# A nanobody against a Hyphomicrobiales head decoration protein

The starting nanobody covered a patch of β-strands and adjoining loops on the head decoration protein from Hyphomicrobiales. This surface offered exposed backbone, small side chains such as threonine, alanine and valine, an aspartate and a phenylalanine. All structures and changes in binding described here were computed rather than measured.

Target sequence: MSAESNTQNVKVGIEQGAQRMFVKNGGTLDIEAGGVFSLGGTPFKMARGQATTVTAADTIATGLATVAAVVVSLESDPGDDPFMVSAQIGDQAGSPVAGSIIIKTWKNTGGTDPTPLAATTFAKKVNWIAFGS

Starting nanobody: QVQLQESGGGLVQAGGSLRLSCAASGNTFNIDFSGWYRQAPGKEREFVAGIFSSGRIDYADSVKGRFTISRDNAKNTVYLQMNSLKPEDTAVYYCAVRQYSRDIPGTNKLYWGQGTQVTVSS

Numbering runs sequentially along each chain, not by an antibody scheme. In the starting model, binder Phe33, Phe52 and Arg98 gathered around target Val54, and Arg98 formed a salt bridge with target Asp58. Binder residues Gly106 to Asn108 hydrogen-bonded to target backbone, while framework Phe47 rested on target Phe122. Each step was made from, and compared with, the best design so far, called the parent.

## CDR3 along the strands and CDR1 at target Val54

Step 1 changed binder Tyr100 to Trp and Asn108 to Ala, and predicted affinity decreased. Tyr100 had only grazed target Thr59, Ile60 and Ala61, whereas Trp packed against Ile60. Ala108 made backbone hydrogen bonds with target Gln50 and Thr52, but lacked asparagine's packing on target Ala51 and its side-chain bond to the Thr52 backbone. Losing the amide may have mattered, though neither substitution was isolated.

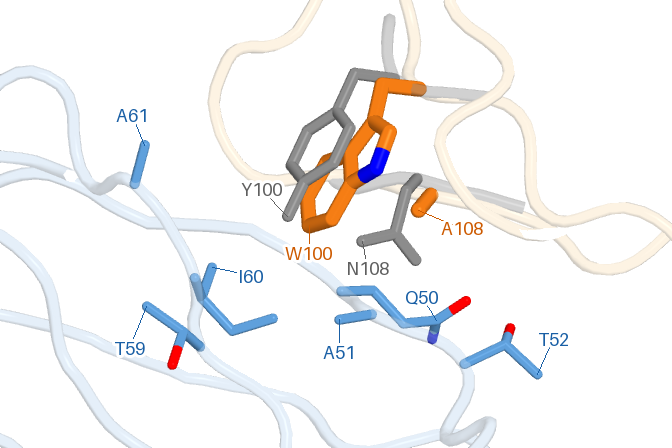
Tyr100 to Trp and Asn108 to Ala, with old side chains gray, new ones orange, and target Gln50 to Thr52 and Thr59 to Ala61 blue. The close-ups each come from a single predicted structure, whose polar contacts are dashed; the text counts only contacts that most of the models share.

Step 2 combined Phe33 to Ile with Gly106 to Lys and gave a large predicted loss. Phe33 had lain against target Val54, and the Gly106 backbone had bonded to target Ala61 and Trp128. The variant could not be placed reliably. Either removing the ring or crowding a close backbone approach with lysine could have been responsible.

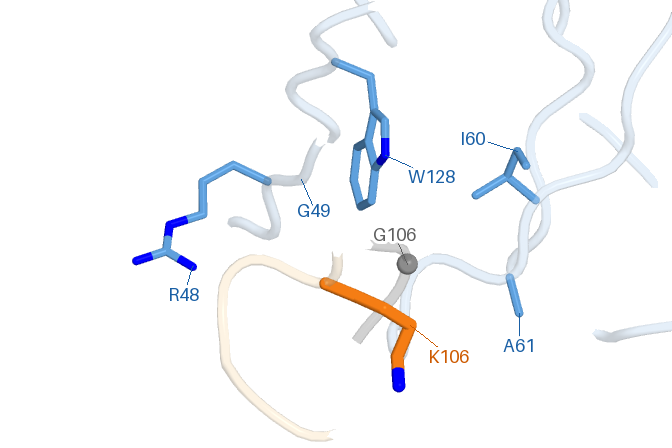
Gly106 to Lys, overlaid on the parent's pose, near target Arg48, Ala61 and Trp128.

In step 3, Pro105 to Asn was predicted to diminish binding greatly. The proline had only brushed the target around Arg48, Thr62 and Gly63, yet no dependable complex emerged without it. Such light contacts do not explain the result; proline's rigidity may have helped shape CDR3.

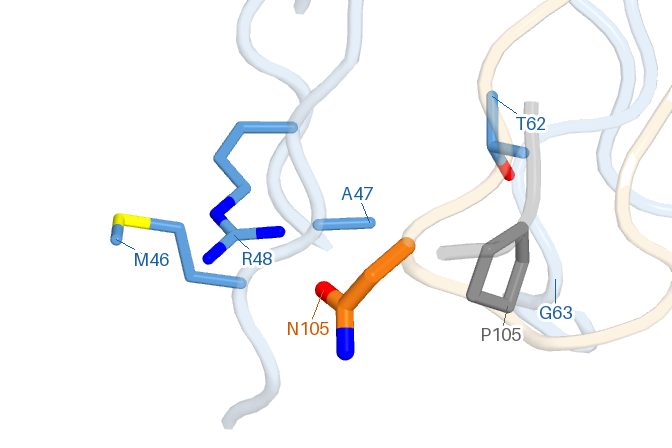
Pro105 to Asn, overlaid on the parent's pose, near target Arg48, Thr62 and Gly63.

Step 4 took Phe33 to Tyr, and predicted affinity fell sharply. The parent's ring had packed on target Val54, while the variant had no well-defined binding mode. Tyrosine adds only a hydroxyl, which suggests that this site lacked either room or a hydrogen-bond partner for it.

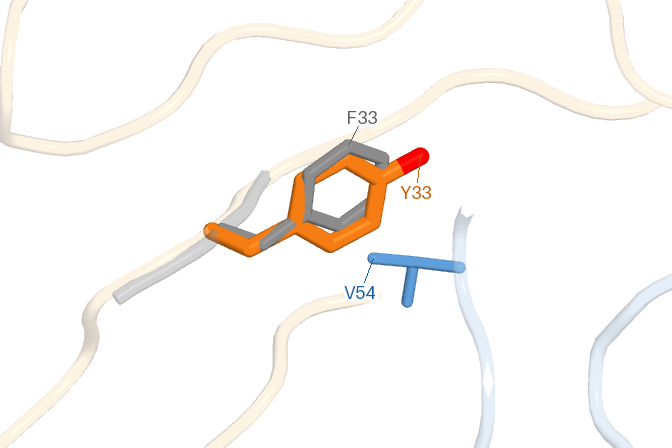
Phe33 to Tyr, overlaid on the parent's pose, beside target Val54.

Asn108 to Trp and Leu110 to Ile, in step 5, brought a large predicted loss. Asn108 had bonded along the target strand, and Leu110 had touched target Thr52 and Ala123. The variant's placement was uncertain. A bulky indole may have obstructed the strand pairing, although the differently branched isoleucine could have contributed.

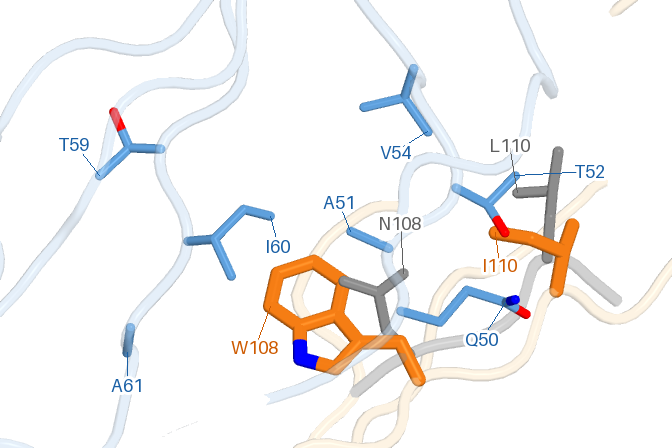
Asn108 to Trp and Leu110 to Ile, overlaid on the parent's pose, near target Gln50, Ala51, Thr52 and Val54.

Step 6, Pro105 to Tyr, decreased predicted affinity, though less severely than asparagine had. Proline's glancing contacts again gave way to an unreliable pose. That both a small polar residue and a large aromatic one fell short was consistent with a role for proline in loop shape. The starting design remained the parent.

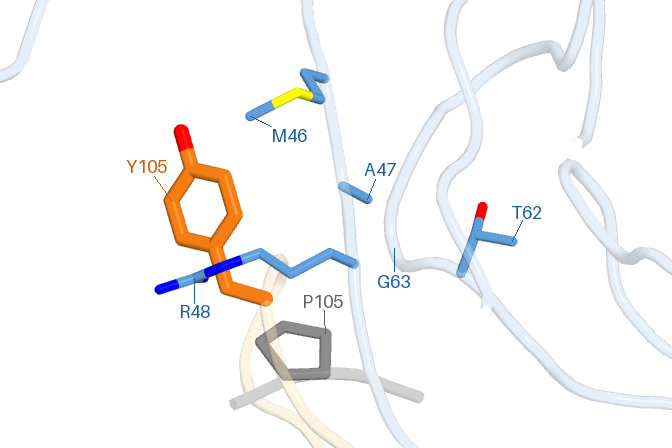
Pro105 to Tyr near target Met46 to Arg48, Thr62 and Gly63.

## CDR2, nearby loops and the strand around target Ile60

Step 7 changed binder Ser53 to Trp, and predicted affinity increased. Serine had made no lasting contact, whereas the indole lay across target Thr59, Ile60, Ala61, Val97 and Ser100, plausibly burying surface that serine could not reach.

The pose also shifted. Binder Phe52 gained contact with target Asp58 and Thr59, framework Arg45 replaced Phe47 against target Phe122, and binder Gly106 lost its bonds to target Ala61 and Trp128. Trp53 was carried forward.

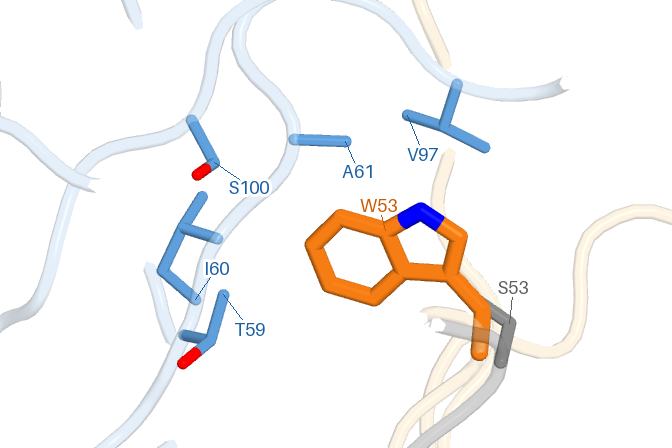
Ser53 to Trp, with the old binder overlaid on the new pose, against target Thr59 to Ala61, Val97 and Ser100.

In step 8, Tyr100 to Pro was predicted to boost binding, and it joined the parent. Neither residue held a steady contact with the target. Further along CDR3, however, Thr107 gained packing on target Gln50, and Asn108 gained a hydrogen bond to target Thr52. Proline may have restrained the loop in a shape suited to that strand.

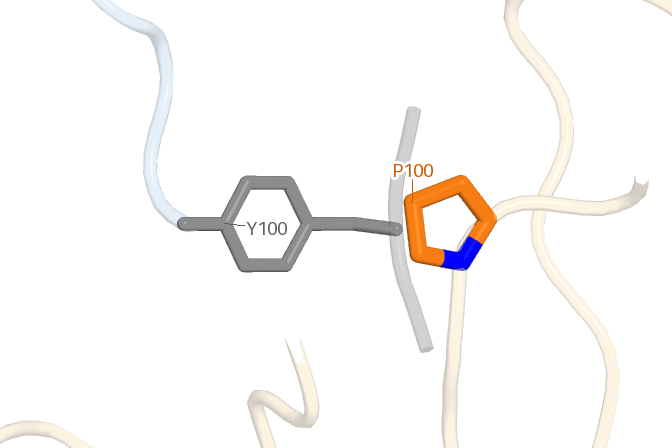
Tyr100 to Pro, with no target residue near enough to be drawn.

Step 9 substituted Phe33 to Met, with a large predicted loss. The ring had still been resting on target Val54, and the methionine variant found no convincing pose. Taken with the tyrosine result, this suggested a need for a side chain that is both flat and nonpolar.

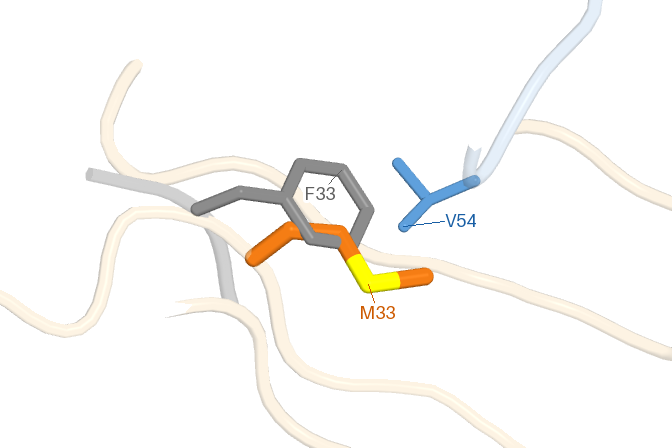
Phe33 to Met beside target Val54.

Step 10 paired Trp53 to His with Arg56 to Gln, and predicted affinity dropped steeply. Trp53 had covered target Thr59 to Ala61 and Ser100, while Arg56 had packed on target Ala57 and hydrogen-bonded to its backbone and to Thr59. No trustworthy complex was obtained. Histidine offers less nonpolar surface and glutamine is shorter and uncharged, so either could have been the cause.

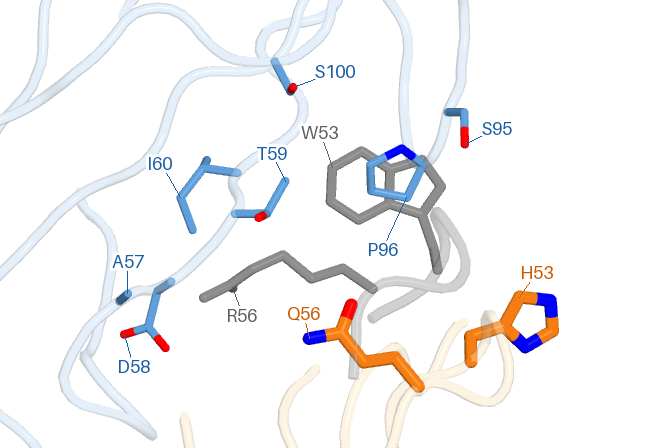
Trp53 to His and Arg56 to Gln near target Ala57 to Ile60 and Ser100.

Trp53 to Phe and Ser54 to Asp, in step 11, produced a predicted gain, and both were kept. Phenylalanine preserved the packing on target Thr59, Ile60 and Ala61 but no longer reached target Ser100. Asp54 settled against target Val97, where serine had made no steady contact. The smaller ring apparently sufficed for this strand, but the gain could not be assigned to either substitution alone.

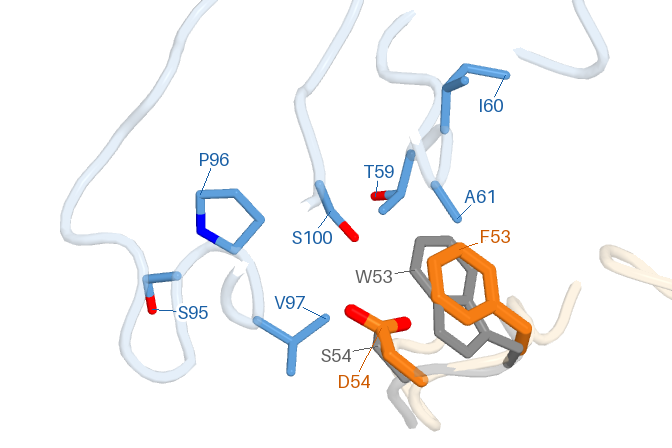
Trp53 to Phe and Ser54 to Asp near target Thr59 to Ala61, Val97 and Ser100.

## The polar contacts around target Thr52 and Asp58

Step 12, Asn108 to Phe, was predicted to diminish binding greatly. The ring packed on target Ala51 and Ile60, but the position lost its hydrogen bonds to target Gln50 and Thr52, and binder Thr107 came away from Gln50. Added hydrophobic contact seemed a poor exchange for pairing with the strand's polar groups.

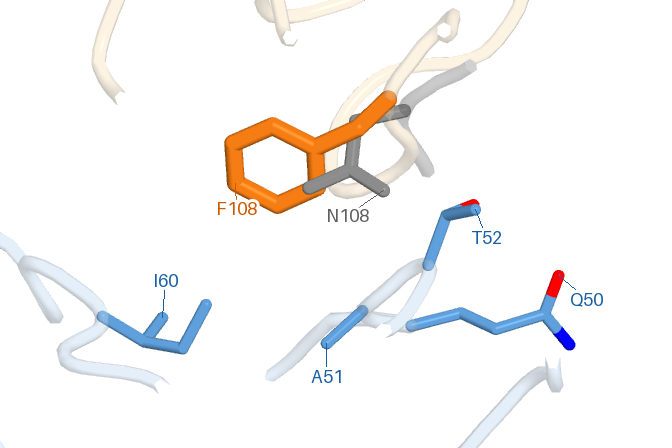
Asn108 to Phe among target Gln50, Ala51, Thr52 and Ile60.

Step 13 changed Phe52 to Tyr and Arg98 to Ala, and a large predicted loss followed. Phe52 had contacted target Val54, Thr55, Asp58 and Thr59. Arg98 had paired with Asp58, lain against Val54 and bonded to the backbone of target Thr52 and Thr59. The variant had no reliable pose. Alanine cannot supply those polar interactions, though the new hydroxyl may also have interfered.

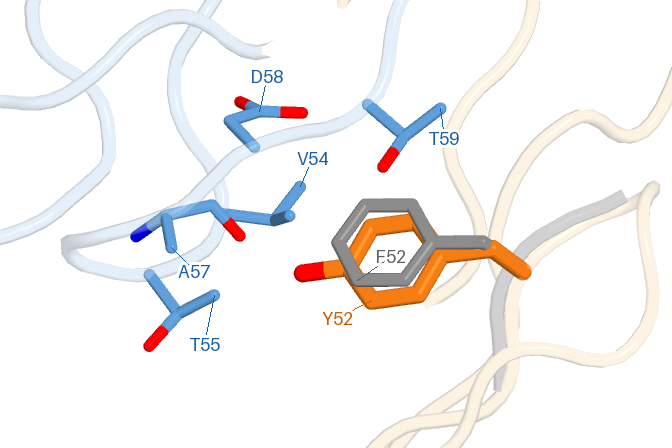
Phe52 to Tyr, overlaid on the parent's pose, near target Val54, Thr55, Asp58 and Thr59.

With Arg98 to Gly and Asn108 to Tyr in step 14, predicted affinity decreased sharply. Both original side chains had hydrogen-bonded to the backbone of target Thr52, and without them the binder's position was unresolved. Disrupting this shared network was a likely cause, but the two effects could not be separated.

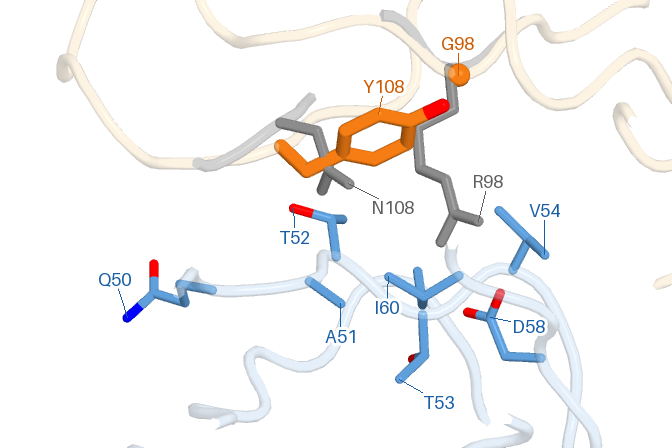
Arg98 to Gly and Asn108 to Tyr, overlaid on the parent's pose, near target Gln50 to Val54 and Asp58.

Step 15 changed Arg98 to Leu alone and gave a large predicted loss. Leucine retained the packing on target Val54 but lost the salt bridge and the bonds to target backbone. The pose shifted, returning binder Phe47 to target Phe122 and separating binder Phe52 from target Asp58. This pointed to arginine's charged, hydrogen-bonding tip as the important feature, in keeping with the alanine and glycine variants.

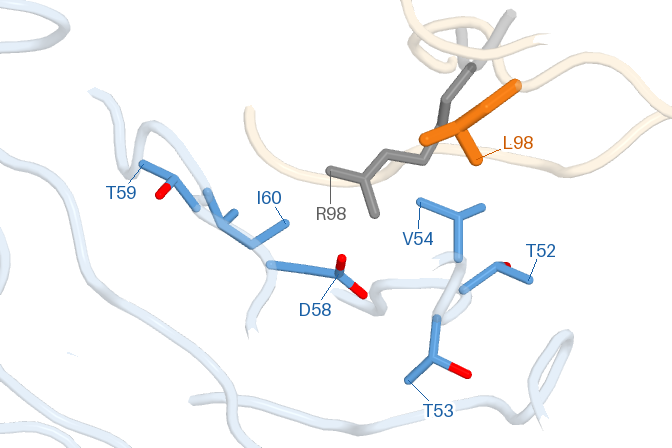
Arg98 to Leu near target Thr52, Val54, Asp58 and Thr59.

## The whole interface

The best design came from step 11 and carried Ser53 to Phe, Ser54 to Asp and Tyr100 to Pro. Its interface was modelled with confidence, and its predicted gain over the start was large.

Final nanobody: QVQLQESGGGLVQAGGSLRLSCAASGNTFNIDFSGWYRQAPGKEREFVAGIFFDGRIDYADSVKGRFTISRDNAKNTVYLQMNSLKPEDTAVYYCAVRQPSRDIPGTNKLYWGQGTQVTVSS

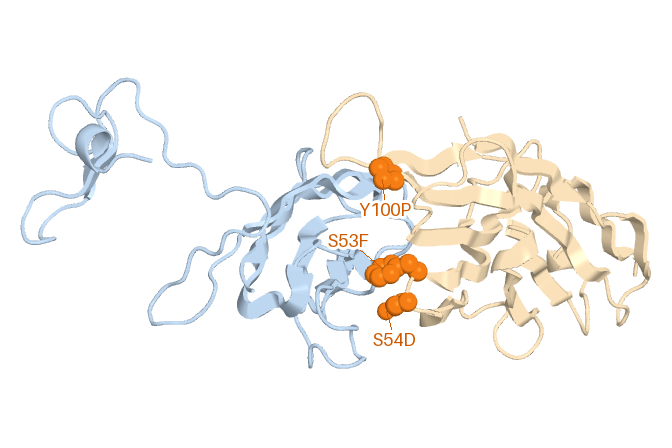
The final complex, with the target pale blue, the binder pale orange and side chains that differ from the start as orange spheres.

The predictions favored a binder that combined hydrogen bonds to the target's strands with aromatic packing beside them. In CDR3, that meant arginine at 98 to engage target Asp58 and nearby backbone, and asparagine at 108 to pair with target Gln50 and Thr52. They favored phenylalanine at binder position 33 against target Val54, and a sizeable hydrophobic ring, Phe or Trp, at 53 over target Thr59 to Ala61. Binder Phe52, Asp54, Arg56 and Leu110 added contacts, although none was varied alone. Prolines at binder positions 100 and 105 were preferred, perhaps for loop shape.

The models argued against trading the polar groups at binder positions 98 or 108 for hydrophobic packing, putting a hydroxylated ring or a flexible chain at 33, and replacing Pro105 merely because its contacts looked slight.